Interviewer: How does a helical minibinder cover exposed hydrophobic side chains while also accommodating the charges and backbone groups around them? That is the problem at this site on a bacterial HicB family antitoxin, from a type II toxin-antitoxin system.

The target sequence is: MKNIEMTAVFEPCDEGGFIAYVQEIPGINTQGETIEEAKENLADAVNLVFEEMRATIKKGRTSKLITQTMTFSF

The starting binder is: SEEVEELKEEIEEFKKRSKKSFKQFKEMLEDIIEDILEENPEFQDDEEQIRDMKEVMQIDADQFERNIKRSLERMEEELEELEQQ

A model of the two together, with the target as the first chain:
Amino acid sequence: MKNIEMTAVFEPCDEGGFIAYVQEIPGINTQGETIEEAKENLADAVNLVFEEMRATIKKGRTSKLITQTMTFSF
Amino acid sequence: SEEVEELKEEIEEFKKRSKKSFKQFKEMLEDIIEDILEENPEFQDDEEQIRDMKEVMQIDADQFERNIKRSLERMEEELEELEQQ
Repeated sequence: MKNIEMTAVFEPCDEGGFIAYVQEIPGINTQGETIEEAKENLADAVNLVFEEMRATIKKGRTSKLITQTMTFSF
Repeated sequence: SEEVEELKEEIEEFKKRSKKSFKQFKEMLEDIIEDILEENPEFQDDEEQIRDMKEVMQIDADQFERNIKRSLERMEEELEELEQQ
């Protein structure tokens, strides 16, 4: 497994603790009461994203898209 | 100001890191393909399956690069705002 150097960002929360995310991977946000906890949770989340990425690569690009027009009332 | 010069340095450092990160990410994607082929020998002679996997790999690589570009744009926008203060 290769090493990837990425940018982790930690933001203090008003109620205490930290939000953590990675600039290079969209949609990964975690929390922890300390930077160390937030960092650990971020590493776990990144690993899950890479495992999902592996699964979608293995499945391959699917051309079986079904589209339908739907009407929504509001 | 000290904040302006500090942010300029962060932008340059991020540019350098992101080039290395993108290269490392692409290498990881290639390794993933190789691992999948090793674990699923029936794929090794399936040109359509291999092509389909490489297309997803390319989509992932493009998304990574776009996110780097968006992060750089946000940092440069912050710099512009600081310079106007």

Designer: Two binder helices meet that mixed surface. Every structure and every effect on binding here is computed, with nothing measured. Each step is compared with the parent sequence, the best design so far, and its changes carry forward only if it ranks better.

Interviewer: Take F14L+D60N+F64L. Binder F14 rests against target Q23, D60 against target M53, and F64 against target M6 and E24.

Designer: Predicted affinity falls. L14 and N60 keep those partners, but L64 loses target M6 and only grazes E24. Reduced packing there is a plausible cause, though the three changes aren't separated.

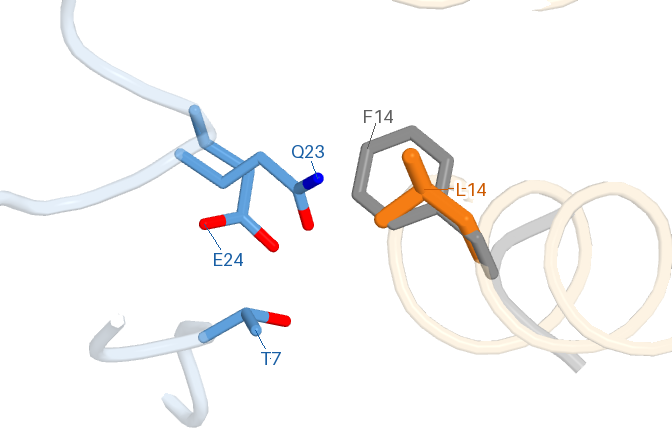
F14L near target T7, Q23 and E24, with the old side chain gray, the new one orange and target residues blue. The close-ups each come from a single predicted structure, whose polar contacts are dashed; the description keeps to bonds found in a majority of the models.

Interviewer: What about E13H+R17V+D60H? Binder E13 has no stable contact, R17 hydrogen-bonds to target T7, and D60 lies against target M53.

Designer: This is a better predicted binder and becomes the parent sequence. H60 packs against target M53 and I57 and hydrogen-bonds to T56. V17 skims target E5 and T7, while H13 stays free. Histidine may suit this partly hydrophobic patch better than a carboxylate, but its share of the gain is uncertain.

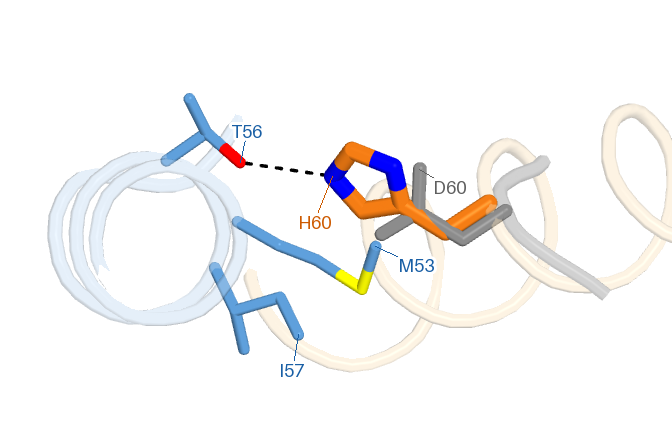
D60H beside target M53, T56 and I57.

Interviewer: I33Y replaces an isoleucine that touches target I57.

Designer: Computed binding is about level. Y33 finds no lasting partner, and target I57 also loses binder I32 but gains binder M57, which may compensate.

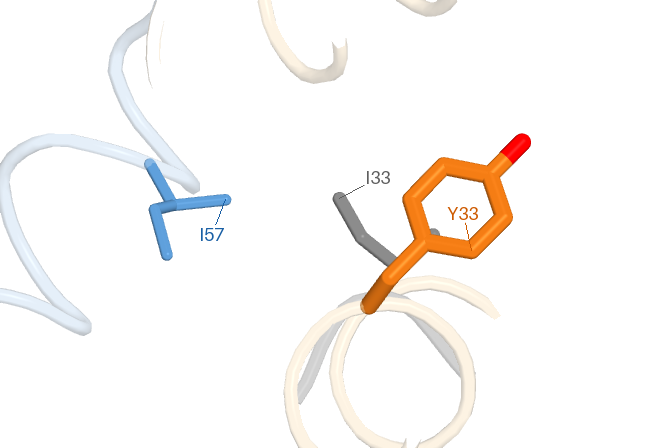
I33Y with target I57.

Interviewer: And M28I+E39P? Binder M28 contacts target I4 and F50, and E39 forms a salt bridge with target R54.

Designer: The ranking hardly moves. I28 keeps both contacts and adds target K2. P39 gives up the salt bridge, which seems dispensable in this combination.

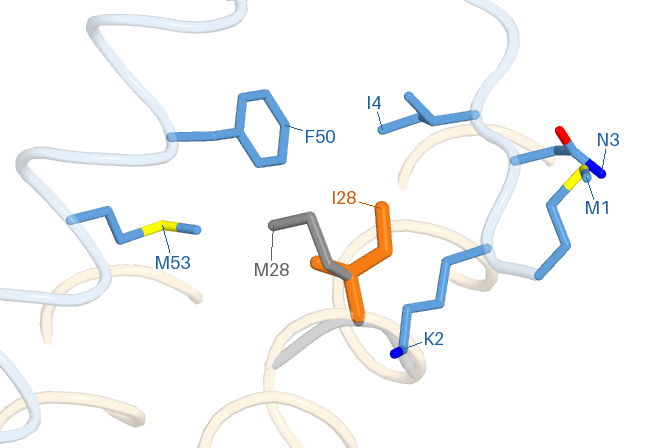
M28I among target K2, I4, F50 and M53.

Interviewer: In F25L+N40Q+I68V, the old F25 meets target I4 and M53, N40 brushes target K58, and I68 touches target E24.

Designer: Predicted affinity is similar. L25 loses target M53, Q40 settles against target K58, and V68 retains target E24. Small gains and losses may cancel.

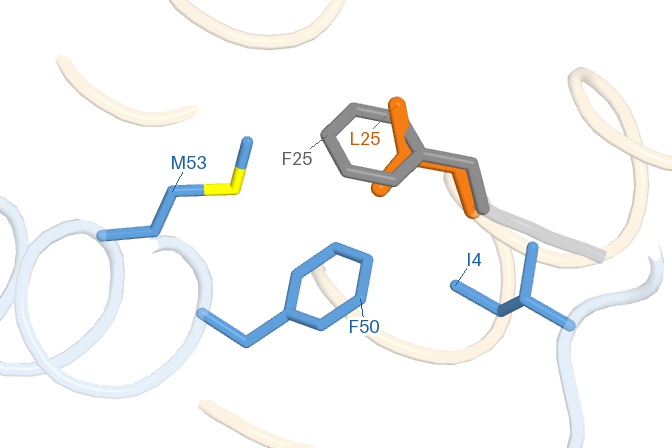
F25L near target I4, F50 and M53.

Interviewer: R70W changes an arginine with no consistent target contact. What happens?

Designer: It ranks about the same. Tryptophan doesn't engage the target either, so its large ring apparently goes unused.

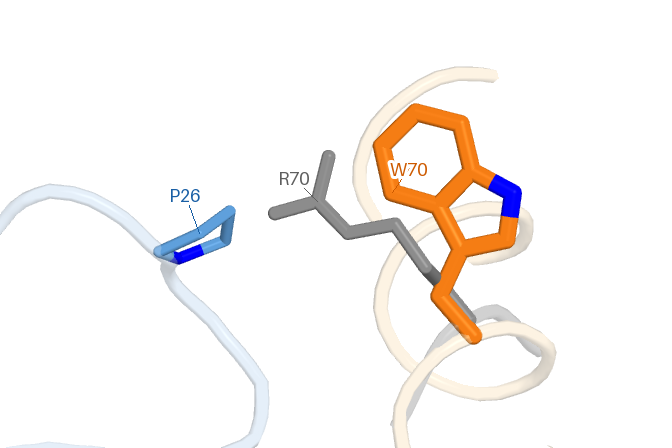
R70W with target P26.

Interviewer: Consider I32Q+M75Y. Binder I32 lies against target R54 and I57, while M75 has no regular partner.

Designer: Computed binding holds steady. Q32 keeps only target R54, and Y75 just reaches target Q23. The contacts don't show why the lost packing is tolerated.

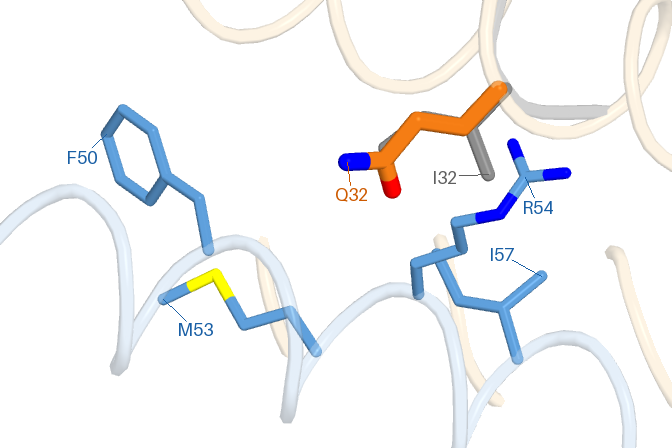
I32Q near target F50, M53, R54 and I57.

Interviewer: K23E+Q44R alters charge at two binder positions without persistent target contacts.

Designer: Predicted affinity is essentially unchanged. Neither new side chain finds a partner, so these charges probably sit too far away to matter.

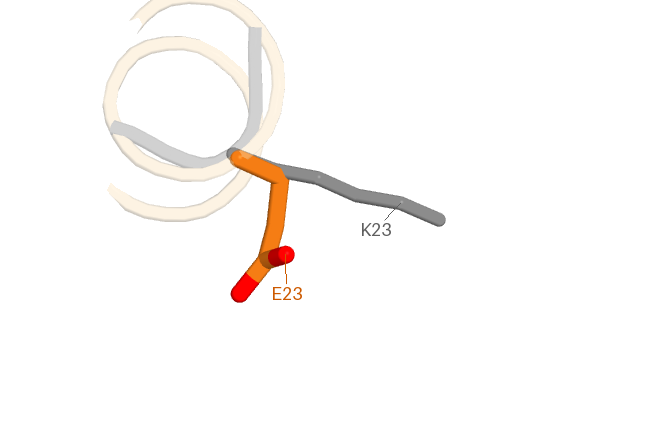
K23E on the binder, with no target residue close enough to draw.

Interviewer: What does S21R do? This serine in the binder's first helix hydrogen-bonds to the backbone of target E5.

Designer: The design is expected to be a weaker binder. Arginine keeps that bond, packs against target E5 and M6, hydrogen-bonds to T7 and pairs with E24. However, binder K20 loses its packing and salt bridge with target E5, and binder Q24 leaves target I4. The long side chain seems to gain contacts at its neighbours' expense.

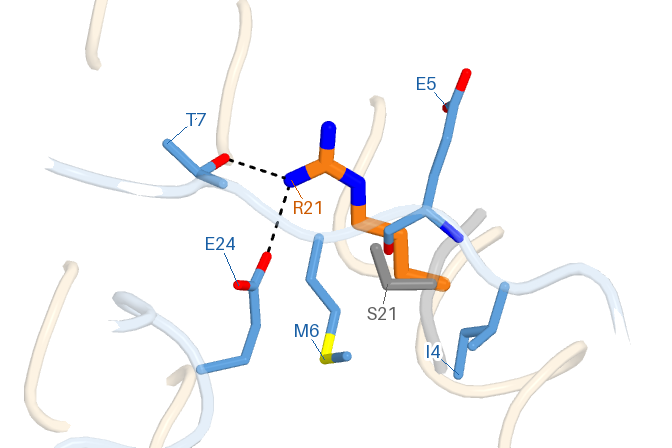
S21R among target I4, E5, M6, T7 and E24.

Interviewer: Now M28L+F43E+S71V. Binder M28 touches target I4 and F50, loop residue F43 touches target K58, and S71 hydrogen-bonds to the target's Q23 backbone.

Designer: It ranks alongside the parent sequence. L28 retains only target F50, E43 disengages, and V71 packs against target Q23. Binder F64 picks up target I4, perhaps offsetting a loss.

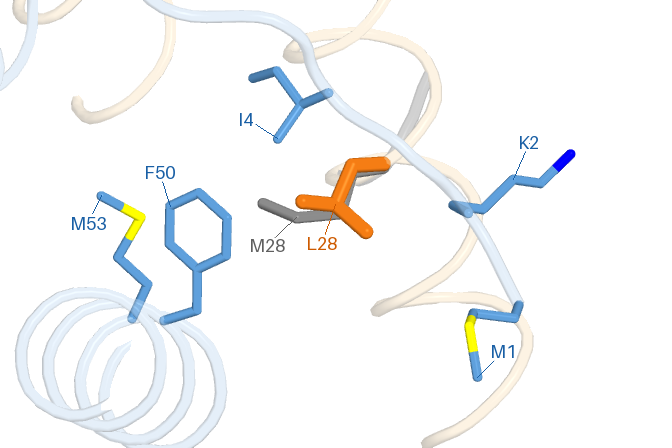
M28L near target K2, I4, F50 and M53.

Interviewer: S21T also replaces the serine bonded to the target's E5 backbone.

Designer: Computed binding stays much the same. Threonine preserves the bond and touches target I4 and E24, while binder K20 and M28 each lose some packing. A small hydroxyl side chain appears easier to accommodate here than arginine.

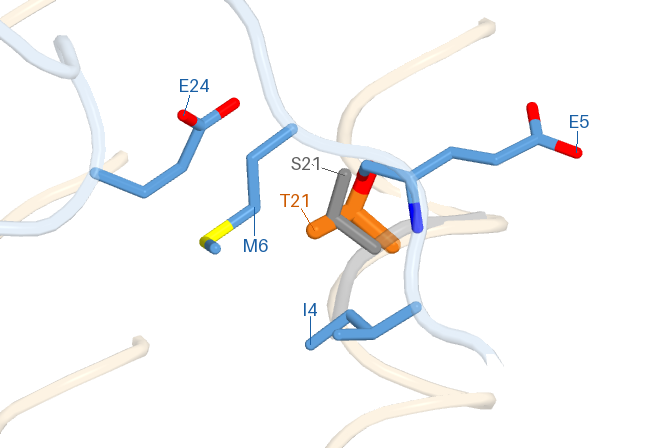
S21T beside target I4, E5, M6 and E24.

Interviewer: How about F25V+D52N? Binder F25 sits against target I4 and M53, and D52 against target G60 and R61.

Designer: Predicted affinity rises, and both changes join the parent sequence. V25 contacts target I4 and F50, and N52 keeps target G60. Binder M28, M57 and I59 gain target K2, I57 and T62, respectively. A compact valine may let the helices settle differently, although removing the aspartate's charge could also contribute.

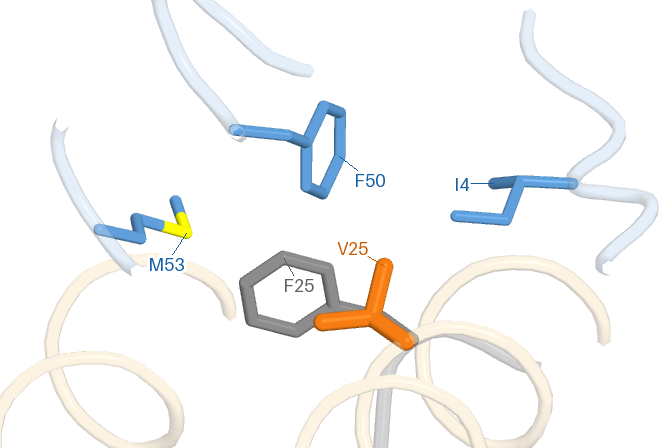
F25V near target I4, F50 and M53.

Interviewer: Next is D35F+F64I. Binder D35 now forms a salt bridge with target K2, and F64 contacts target M6, E24 and I25.

Designer: It ranks far worse. No reliable bound arrangement emerges, so the new contacts are unknown. Both steps replacing F64 fare poorly, which suggests its ring matters, but neither isolates it.

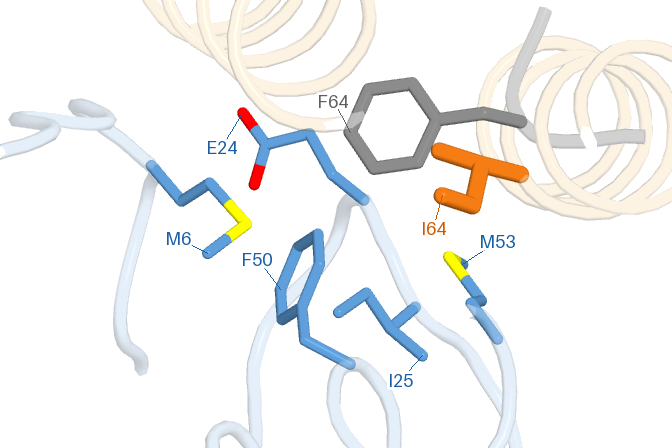
F64I overlaid on the parent's pose, with target M6, E24, I25, F50 and M53.

Interviewer: And Q49H+M57A+H60Y? Binder Q49 bonds to the target's K58 backbone, and M57 touches target I57. H60 contacts target M53 and I57 and hydrogen-bonds to T56.

Designer: Computed binding goes down. All those contacts survive, with H49 adding target K59 and Y60 packing against target T56. Amid other gains, binder V25 loses target F50 and I59 loses target T62. The larger tyrosine might shift the fit, but the cause is unresolved.

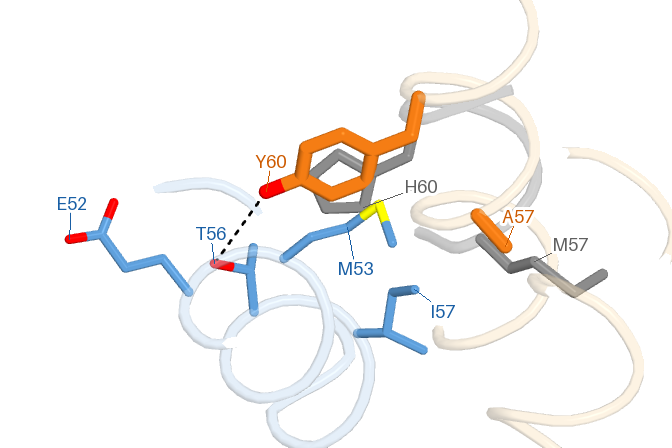
H60Y and M57A near target E52, M53, T56 and I57.

Interviewer: S71M replaces the second-helix serine that hydrogen-bonds to the target's Q23 backbone.

Designer: This is expected to be a stronger binder, and M71 enters the parent sequence. Methionine trades the bond for packing against target Q23, while binder F64 loses target M6 and I25, and I68 loses target E24. Its flexible chain may cover Q23 well, though the contacts alone don't explain the gain.

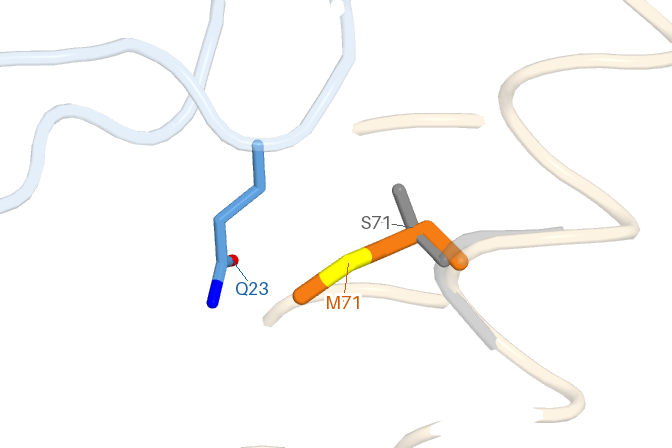
S71M with target Q23.

Interviewer: What about V17E+V25A? Binder V17 now rests on target M6, and V25 on target I4 and F50.

Designer: Predicted affinity falls sharply. E17 places a negative charge near target E5, and A25 scarcely reaches target I4. Binder K20 also loses packing with target E5, and two hydrogen bonds disappear nearby. Repulsion and lost hydrophobic contact could both be responsible.

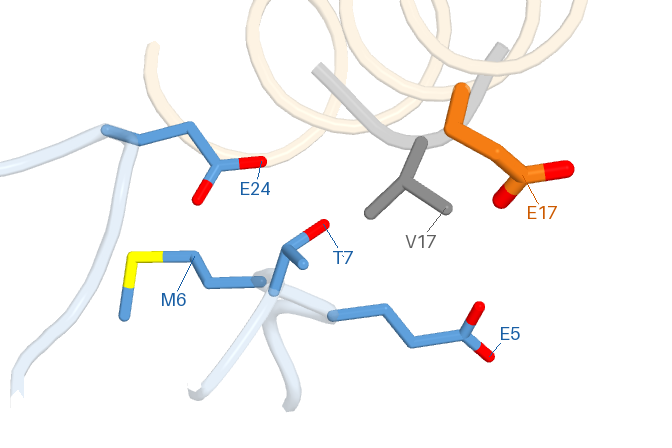
V17E among target E5, M6, T7 and E24.

Interviewer: In D31N+M53R, the old D31 forms a salt bridge with target K2, and the binder's own M53 touches target I57.

Designer: There is little difference in computed binding. N31 disengages, while R53 packs against target I57 and G60 and bonds to the K58 and K59 backbone. Binder Q49 loses its bond there, so the new interactions may simply replace old ones.

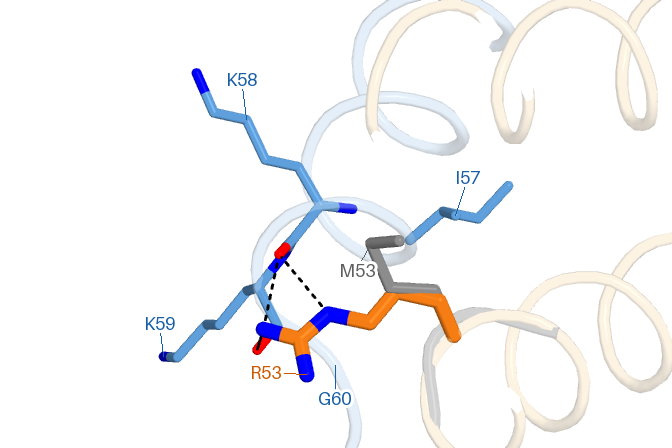
M53R beside target I57, K58, K59 and G60.

Interviewer: Take L7M+H60Y+M71A. Binder L7 has no stable partner, H60 meets target M53, T56 and I57, and M71 covers target Q23.

Designer: It is a poorer predicted binder. M7 stays free, Y60 keeps histidine's partners, and A71 has little contact with target Q23. Binder V25 loses target F50, as in the other step containing H60Y. Either tyrosine's bulk or alanine's short reach could account for the decline.

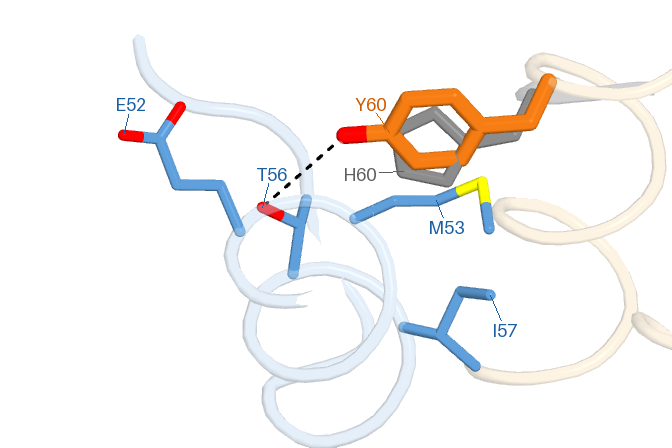
H60Y near target E52, M53, T56 and I57.

Interviewer: And V17W+D35W? Binder V17 contacts target M6, while D35 now only brushes target R54.

Designer: It ranks much worse, and the binder cannot be placed with confidence. The large rings may obstruct the first helix's approach, but there are no dependable contacts to confirm that.

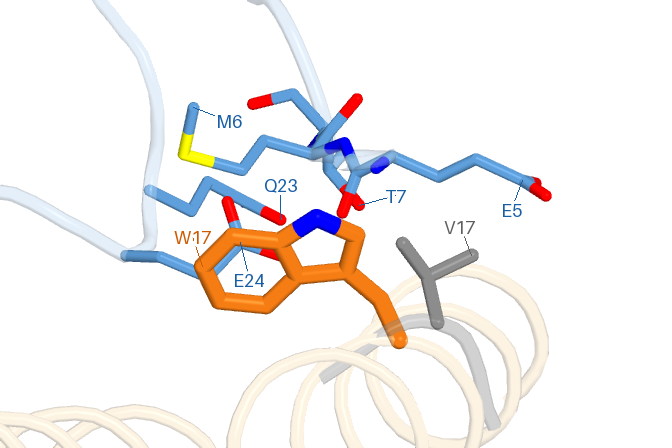
V17W overlaid on the parent's pose, with target E5, M6, T7, Q23 and E24.

Interviewer: Which design ranks best overall?

Designer: The one carrying E13H+R17V+F25V+D52N+D60H+S71M. It is a far better predicted binder than the start, with a confidently modelled interface.

Its sequence is: SEEVEELKEEIEHFKKVSKKSFKQVKEMLEDIIEDILEENPEFQDDEEQIRNMKEVMQIHADQFERNIKRMLERMEEELEELEQQ

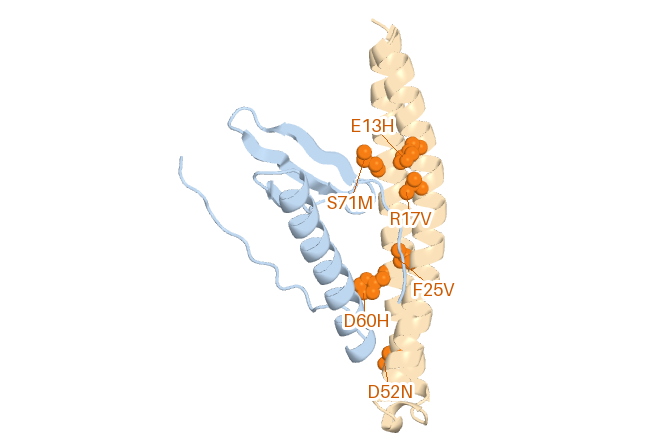
The whole final complex, with the target pale blue, the binder pale orange and side chains that differ from the start as orange spheres.

Interviewer: So what does this target want from a binder?

Designer: On the binder's first helix, the predictions favor compact hydrophobic side chains: valine at 17 against target M6, and valine at 25, alongside M28, against target I4 and F50. Position 21 suits serine or threonine, bonded to the target's E5 backbone, with binder K20 pairing with that glutamate's charge.

On the second helix, they favor histidine at 60, combining packing on target M53 and I57 with a hydrogen bond to T56. Binder I32, I36, M53, V56 and M57 also surround target I57. Phenylalanine at 64 looks worth keeping, and methionine at 71, against target Q23, is the only improvement isolated by a single change.

The predictions disfavor arginine at 21. They also disfavor combinations containing glutamate or tryptophan at 17, alanine at 25 or 71, aromatic rings at 35, tyrosine at 60, or smaller side chains at 64, though individual blame there remains uncertain. Overall, they favor side chains that fit without displacing their neighbours' contacts.